# Fitting a nanobody to a GK1464-like protein

The target is a GK1464-like domain-containing protein from Bacillaceae. Its binding site runs along a helix and through a short loop into a strand, mixing hydrophobic side chains with acidic ones.

Target sequence: MNNLSREQLINEIQDSFVTLMDQYDIDEIGIFEEEGQENQYYLGYTVRKDGKAYMIHHPYQKNRQGELTPLSDEWTVETDEPDLEDKRGYDNLDEVFNELL

Starting nanobody: QVQLVESGGGLVQAGGSLRLSCAASGFTGEFRLVAWFRRAPGKEREFVAAIKRKGGRTFYTDSVKGRFTISRDHAKNTVSLQMNSLRPEDTAVYYCATVEHSTREVYWGQGTRVTVSA

Backbone model:
């Protein structure tokens, strides 16, 4: 079973904060966490860079015990900017941050 | 080899002030970024403030803007967090953190406890 606890995933996200901020010149960083439809669950980062905010997340399936299994290796980037569209299909986090530079 | 030590935590009444310090030892270069995070009881670690070496730019989470000020003393290689108008919800263990850019090695302090009473 490839089930992961929410706590483990959150710790991994938090442990990467300072590295990501330095590597990609991020201004503010936090946890993105949201429940979706049909037992889907989304975890990742909230990021602010150059006055713009982004929600960067990865999809999981939540089981009856609340454990999380990755649904794909795909990352999605959402934004609050009115003229920008969400983007998806990133194979890894480095692709996301390199595009946002 | 590199160690960060926070200091300045304690018990303070709401509306009061504290000044936290983050001192580096064993560090021979300049860090490009120092950030403060906090962990309240039963909660996850959250970003509080950061200062970047280039330009001295500062960044704050929304809940502390206007109340907290991060600053750097280059001569002492320390970073401070001045916390004014403290509220009970600021109660947490406060951590400073940095990263060595060339190695990607992250350094965290052990934390200093701040308790804000009503």

Every structure and binding outcome here comes from computation, not measurement. Each variant is compared with the reference, the best design so far. Numbering is sequential along each chain and follows no antibody scheme.

## 1. CDR1 and CDR3

With isoleucine in place of both Leu33 and Val99, glutamine in place of His101 and glycine in place of Arg104, is the complex more or less stable? Less stable, by prediction.

In the reference, Leu33, Val99 and His101 gather around target Asp22, with His101 supplying a hydrogen bond. The variant cannot be placed reliably, so the responsible replacement is unknown.

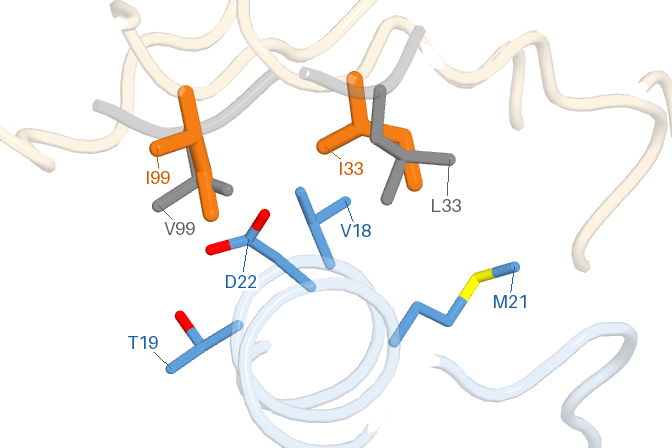
Isoleucine in place of Leu33 and Val99 near target Val18, Met21 and Asp22, with old side chains gray, new ones orange and target residues blue. The close-ups each come from a single predicted structure, whose polar contacts are dashed; only those that persist from model to model count as bonds in the text.

## 2. Position 52

What is the verdict on asparagine in place of Lys52? Unfavorable: predicted binding is much weaker.

Lys52 forms salt bridges with target Asp25 and Asp27 and hydrogen bonds to the backbone of Asp25 and Ile26. No dependable structure emerges with asparagine, which is probably too short, and lacks the charge, to serve this acidic loop.

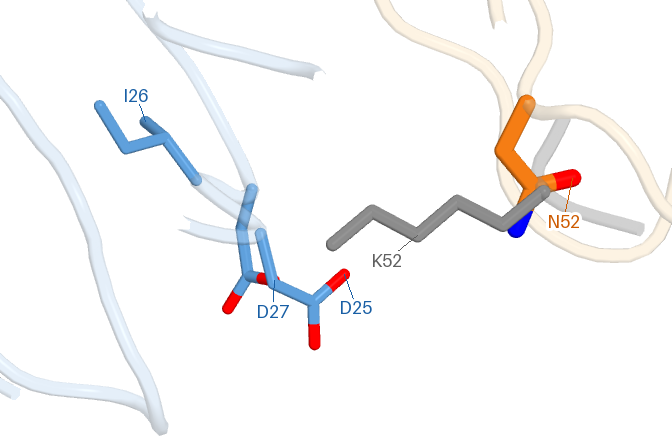
Asparagine in place of Lys52, beside target Asp25, Ile26 and Asp27.

## 3. Positions 32 and 104

Do tyrosine in place of Arg32 and lysine in place of Arg104 make a stronger or weaker binder? A far weaker one, as modelled.

Arg32 pairs with target Asp22, while Arg104 only grazes target Thr19 and Gln23. Losing the charge at 32 is the likelier cause, but the new contacts are uncertain.

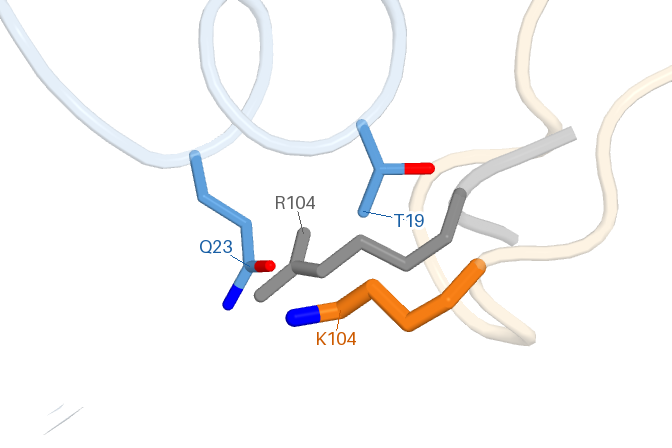
Lysine in place of Arg104, near target Thr19 and Gln23.

## 4. All three CDRs

Should we avoid combining valine in place of Leu33, serine in place of Lys52, aspartate in place of Ser102 and arginine in place of Glu105? Yes, predicted binding drops sharply.

The variant has no settled placement. Ser102 and Glu105 have no lasting contacts to lose, so suspicion falls on removing Lys52 from the target's acidic loop.

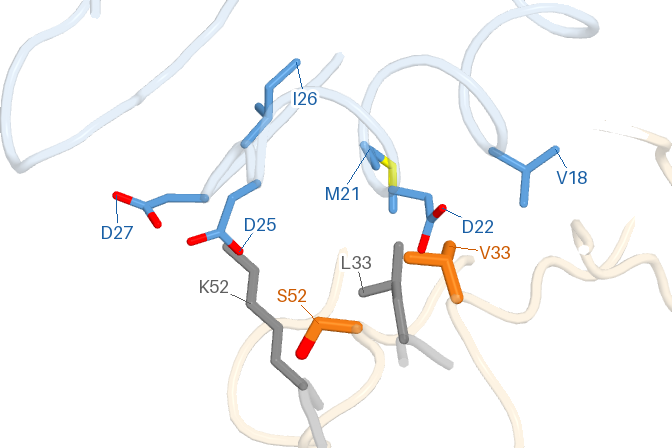
Valine in place of Leu33 and serine in place of Lys52, near target Met21, Asp22, Asp25 and Asp27.

## 5. Positions 50 and 104

Do tyrosine in place of Ala50 and leucine in place of Arg104 make the binder stickier? No, it is predicted to be less sticky.

Where alanine hardly reaches target Met21, tyrosine rests against Met21 and Ile29 and hydrogen bonds to the latter's backbone. Leucine meets target Thr19 and Gln23. However, the binder shifts, and its Glu44 loses a salt bridge with target Arg6. Local gains may cost contacts elsewhere.

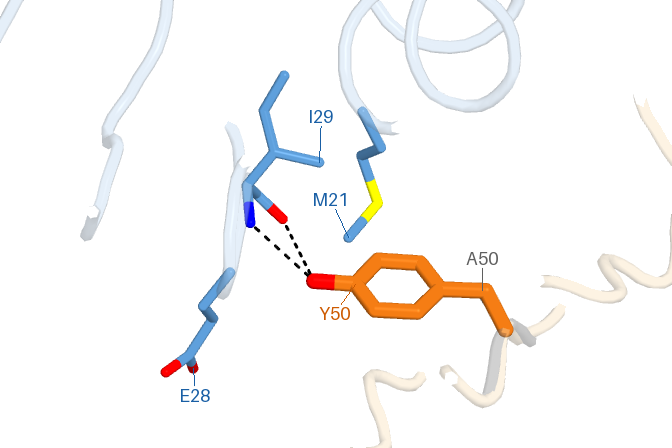
Tyrosine in place of Ala50 near target Met21 and Ile29, with the old binder overlaid on the new pose.

## 6. CDR2 and CDR3

Is the variant with tyrosine in place of Lys52, isoleucine in place of Arg57, alanine in place of Phe59 and lysine in place of Arg104 an upgrade or a downgrade? A large predicted downgrade.

Its geometry is unresolved, but Lys52 and Arg57 both pair with target Asp25 in the reference. Removing them plausibly leaves that acid without a partner.

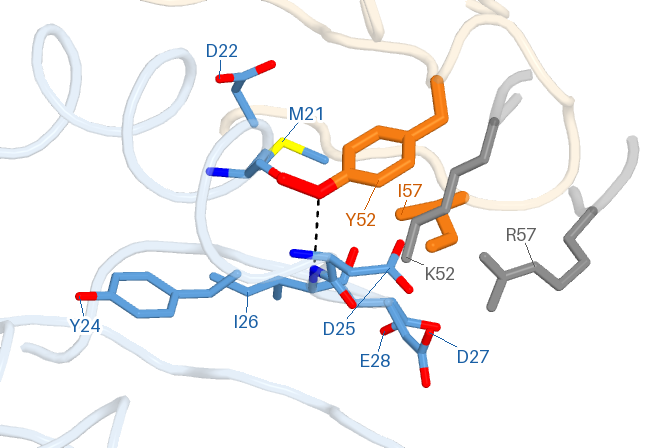
Tyrosine in place of Lys52 and isoleucine in place of Arg57, around target Asp25, Ile26 and Asp27.

## 7. Position 33

Would glycine in place of Leu33 leave the complex more or less stable? Far less stable, by prediction.

Leucine lies against target Met21 and Asp22. Glycine has no side chain and probably leaves a gap or loosens the loop, though no trustworthy structure shows which.

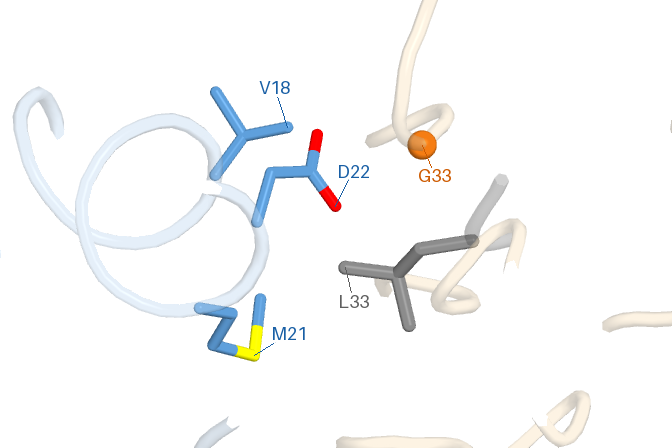
Glycine in place of Leu33, facing target Val18, Met21 and Asp22.

## 8. Positions 33 and 99

What is the verdict on valine in place of Leu33 with alanine in place of Val99? Indifferent: predicted binding hardly changes, and the reference stays.

As the binder shifts, Val33 keeps leucine's partners and adds target Val18, which position 99 gives up. Arg32 still touches target Asp22, without the salt bridge. Unlike glycine, a smaller hydrophobic side chain at 33 seems adequate here.

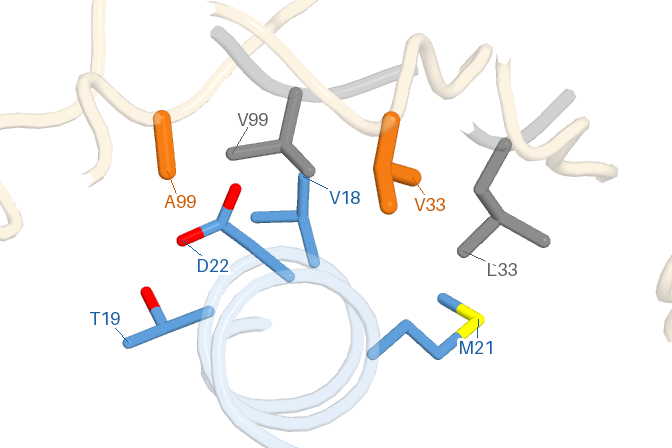
Valine in place of Leu33 and alanine in place of Val99, near target Val18, Met21 and Asp22.

## 9. CDR1 and CDR3

With lysine in place of Arg32, valine in place of both Leu33 and Ala97, and glutamine in place of Arg104, is the binder stronger or weaker? Neither; it is predicted to bind equivalently and is not kept.

In a shifted pose, Lys32 only brushes target Asp22, while Gln104 hydrogen bonds to target Asp22 and Gln23. Val33 again reaches target Val18. Gains and losses may cancel.

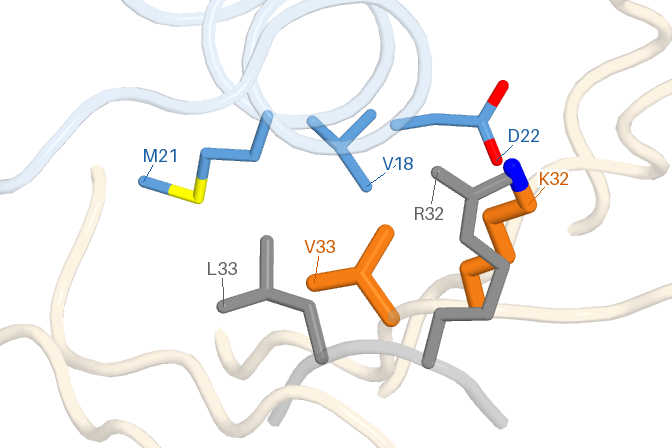
Valine in place of Leu33 and lysine in place of Arg32, beside target Val18, Met21 and Asp22.

## 10. Positions 59 and 99

Should tyrosine in place of Phe59 with serine in place of Val99 be avoided? Yes, computed binding drops.

Phe59 rests on target Asp27, and Val99 on target Val18 and Asp22. Both replacements introduce hydroxyls, which can be costly to bury, but without a reliable structure that remains a guess.

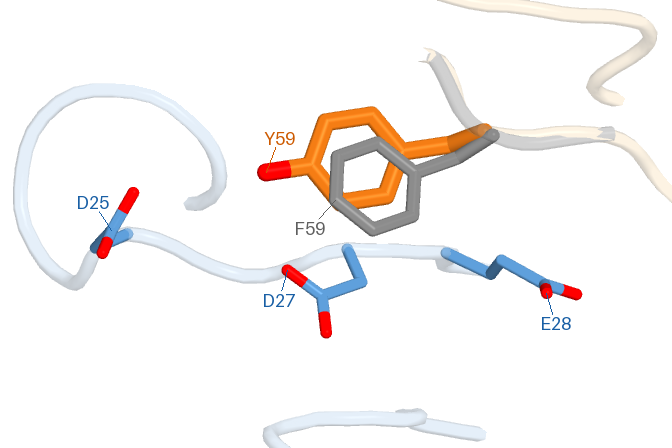
Tyrosine in place of Phe59 near target Asp27 and Glu28, overlaid on the earlier pose.

## 11. Position 52

Does glycine in place of Lys52 make the binder stickier? No, far less sticky in the prediction.

No clear arrangement emerges, and glycine has nothing to extend toward target Asp25 and Asp27. As with asparagine, lysine's reach and charge appear to be missed.

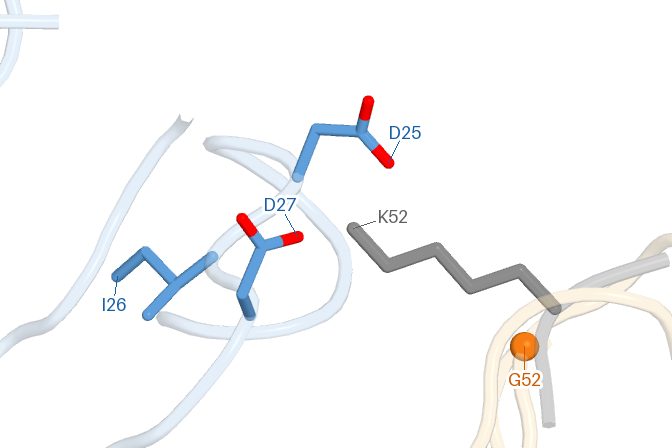
Glycine in place of Lys52, beside target Asp25, Ile26 and Asp27.

## 12. Position 106

Is tyrosine in place of Val106 an upgrade or a downgrade? A predicted downgrade.

Valine skims target Val18 and Thr19, whereas tyrosine presses on Val18 and hydrogen bonds to the backbone of target Asp15. Yet the binder moves, losing its salt bridges to target Asp22 and Arg6. The ring may be too bulky for the original fit.

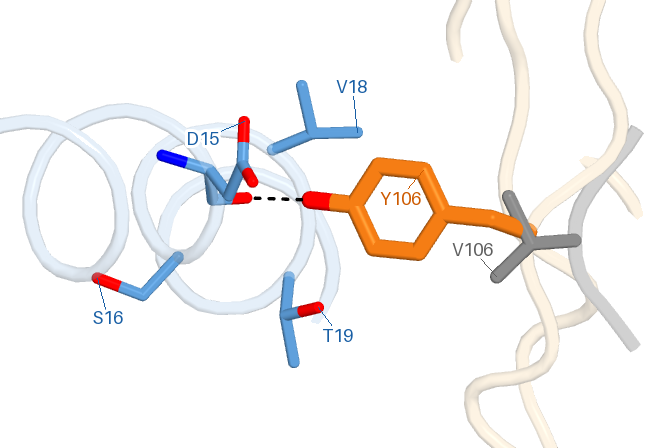
Tyrosine in place of Val106 near target Asp15 and Val18, with the old binder overlaid on the new pose.

## 13. All three CDRs

With isoleucine in place of Arg32, tyrosine in place of Leu33, arginine in place of Lys52 and proline in place of Val99, is the complex more or less stable? Much less stable, as modelled.

Three of the original residues meet target Asp22, and Lys52 holds the acidic loop. The new contacts are unknown, and this combination cannot tell us whether arginine alone would serve at 52.

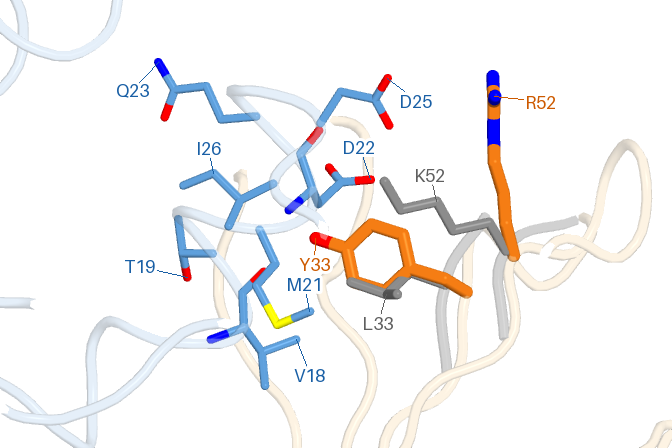
Tyrosine in place of Leu33 and arginine in place of Lys52 near target Met21, Asp22 and Asp25, overlaid on the earlier pose.

## 14. Positions 33 and 102

What is the verdict on methionine in place of Leu33 with glutamate in place of Ser102? Favorable: predicted binding is stronger, and this becomes the reference.

Flexible, hydrophobic methionine keeps leucine's contacts with target Met21 and Asp22, while position 102 still has no steady partner. Binder Arg104 gains a salt bridge to Asp22 as His101 loses its hydrogen bond there. Neither replacement can be credited alone.

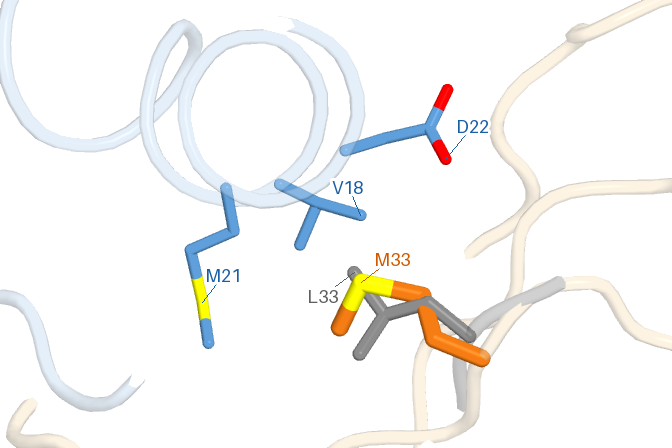
Methionine in place of Leu33, facing target Val18, Met21 and Asp22.

## 15. Position 59

Does asparagine in place of Phe59 give a stronger or weaker binder? A stronger one, by prediction, and it is carried forward.

Both side chains lie against target Asp27, so the contacts do not explain the gain. A small amide may suit these acidic surroundings better than an aromatic ring.

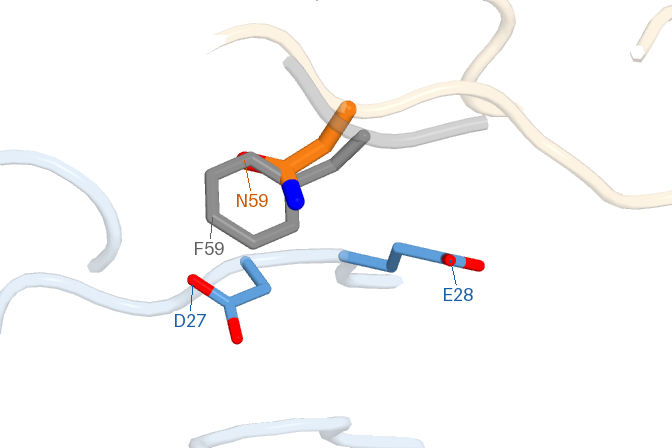
Asparagine in place of Phe59, beside target Asp27 and Glu28.

## 16. Positions 33 and 104

Should tyrosine in place of both Met33 and Arg104 be avoided? Yes, predicted binding falls steeply.

Tyr33 adds a hydrogen bond to the backbone of target Met21, and Tyr104 leans on target Thr19 and Gln23. But the binder shifts, and target Asp22 loses its salt bridges from binder positions 32 and 104. Added bulk and lost charge may both contribute.

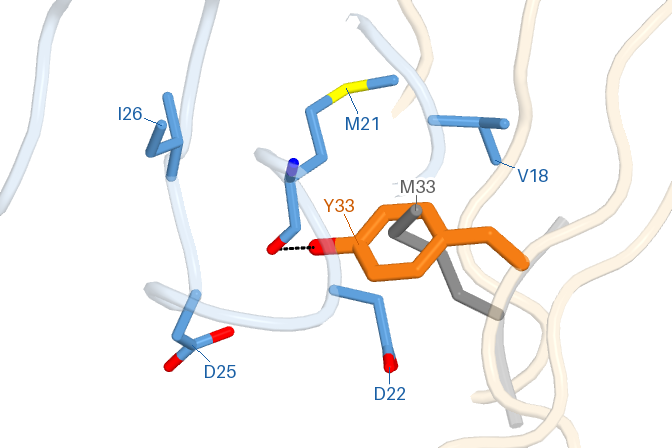
Tyrosine in place of Met33, near target Val18, Met21 and Asp22.

## 17. All three CDRs

Is the binder stickier with asparagine in place of Arg32, phenylalanine in place of Asn59, serine in place of Ala97 and proline in place of Arg104? No, it is expected to be far less sticky.

This removes both arginines paired with target Asp22 and reverses the helpful replacement at 59. Either could matter, but the complex is too uncertain to inspect.

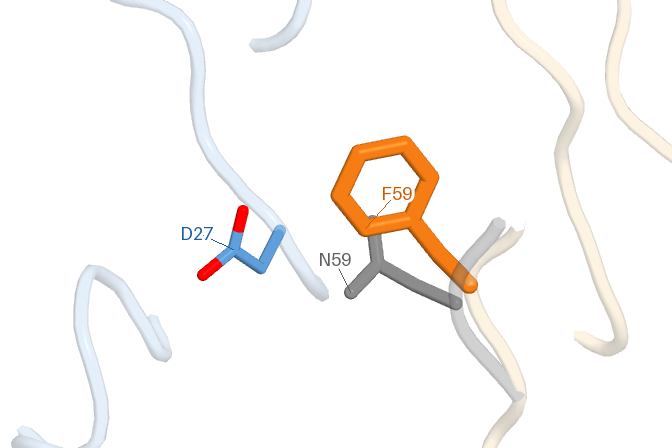
Phenylalanine in place of Asn59 beside target Asp27, overlaid on the earlier pose.

## 18. Positions 32 and 59

Is serine in place of Arg32 with proline in place of Asn59 an upgrade or a downgrade? A large downgrade in predicted binding.

Serine offers target Asp22 a hydrogen bond instead of a salt bridge. Proline still touches target Asp27 but may strain the binder's backbone. A new salt bridge from binder Arg57 to target Asp50 apparently cannot compensate.

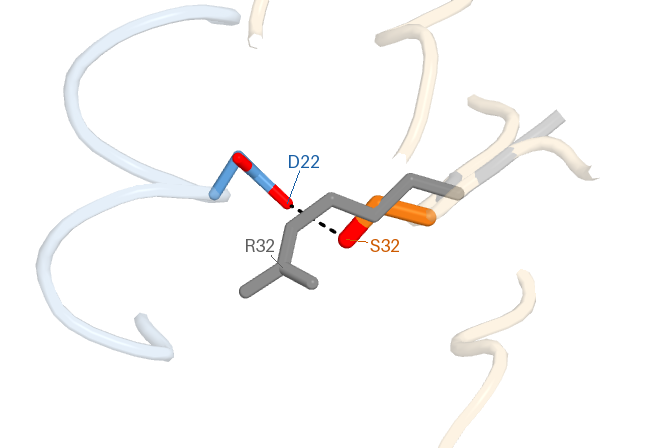
Serine in place of Arg32, beside target Asp22.

## 19. CDR1 and CDR3

With leucine in place of both Gly29 and Met33, serine in place of Glu102 and alanine in place of Val106, is the complex more or less stable? More stable, by prediction, making this the reference.

Positions 33 and 102 regain their starting residues, with Leu33 against target Met21. Binder Leu29 and Ser102 make no lasting contact, and Ala106 touches the helix more lightly than valine. Target Asp22 trades binder Arg32 and Arg104 for Arg53, while binder Thr61 hydrogen bonds to target Glu28 and binder Ala97 meets target Val18. The benefit may be indirect, and no single replacement can claim it.

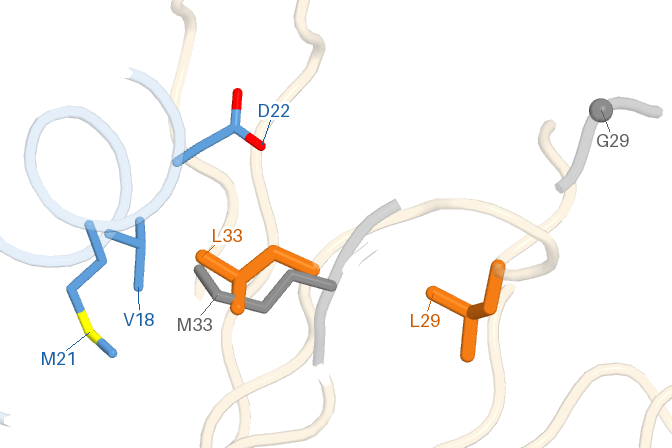
Leucine in place of Met33 and Gly29, with target Val18, Met21 and Asp22.

## What this target wants

The best design is variant 19, predicted to bind far better than the start. It carries leucine in place of Gly29, asparagine in place of Phe59 and alanine in place of Val106.

Final sequence: QVQLVESGGGLVQAGGSLRLSCAASGFTLEFRLVAWFRRAPGKEREFVAAIKRKGGRTNYTDSVKGRFTISRDHAKNTVSLQMNSLRPEDTAVYYCATVEHSTREAYWGQGTRVTVSA

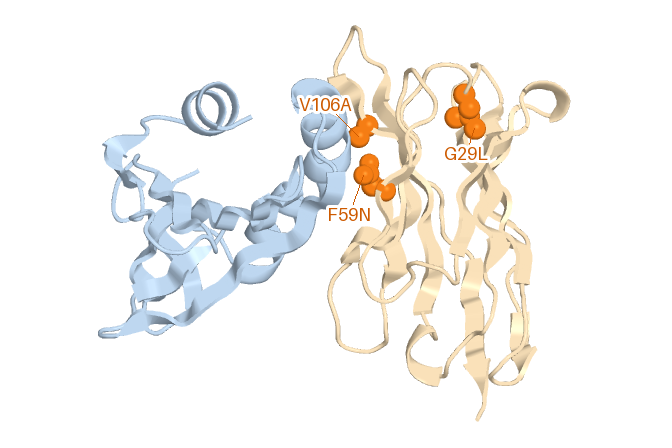
The whole final complex, with the target pale blue, the binder pale orange and side chains that differ from the start as orange spheres.

The predictions favor positive charge facing the target's acids. Binder Lys52, supported by Arg57, holds target Asp25 and Asp27, and every variant replacing it fares far worse. Target Asp22 accepts different arginine partners, although all variants with an uncharged residue at binder position 32 do badly, always alongside other replacements. At 59, asparagine is preferred to phenylalanine.

Along the helix, the predictions favor a medium-sized hydrophobic side chain at binder position 33: leucine, methionine or valine. Binder Phe37, Phe47, Ala97, Val99 and Trp108 cover the patch formed by target Phe17, Val18 and Met21, while binder Glu44 and Arg45 pair with target Arg6 and Asp15.

They disfavor glycine at 33 or 52, tyrosine at 106, and the combinations tried with tyrosine at 33 or 50. Where those rings can be modelled, they add local contacts, but the binder shifts and loses salt bridges elsewhere.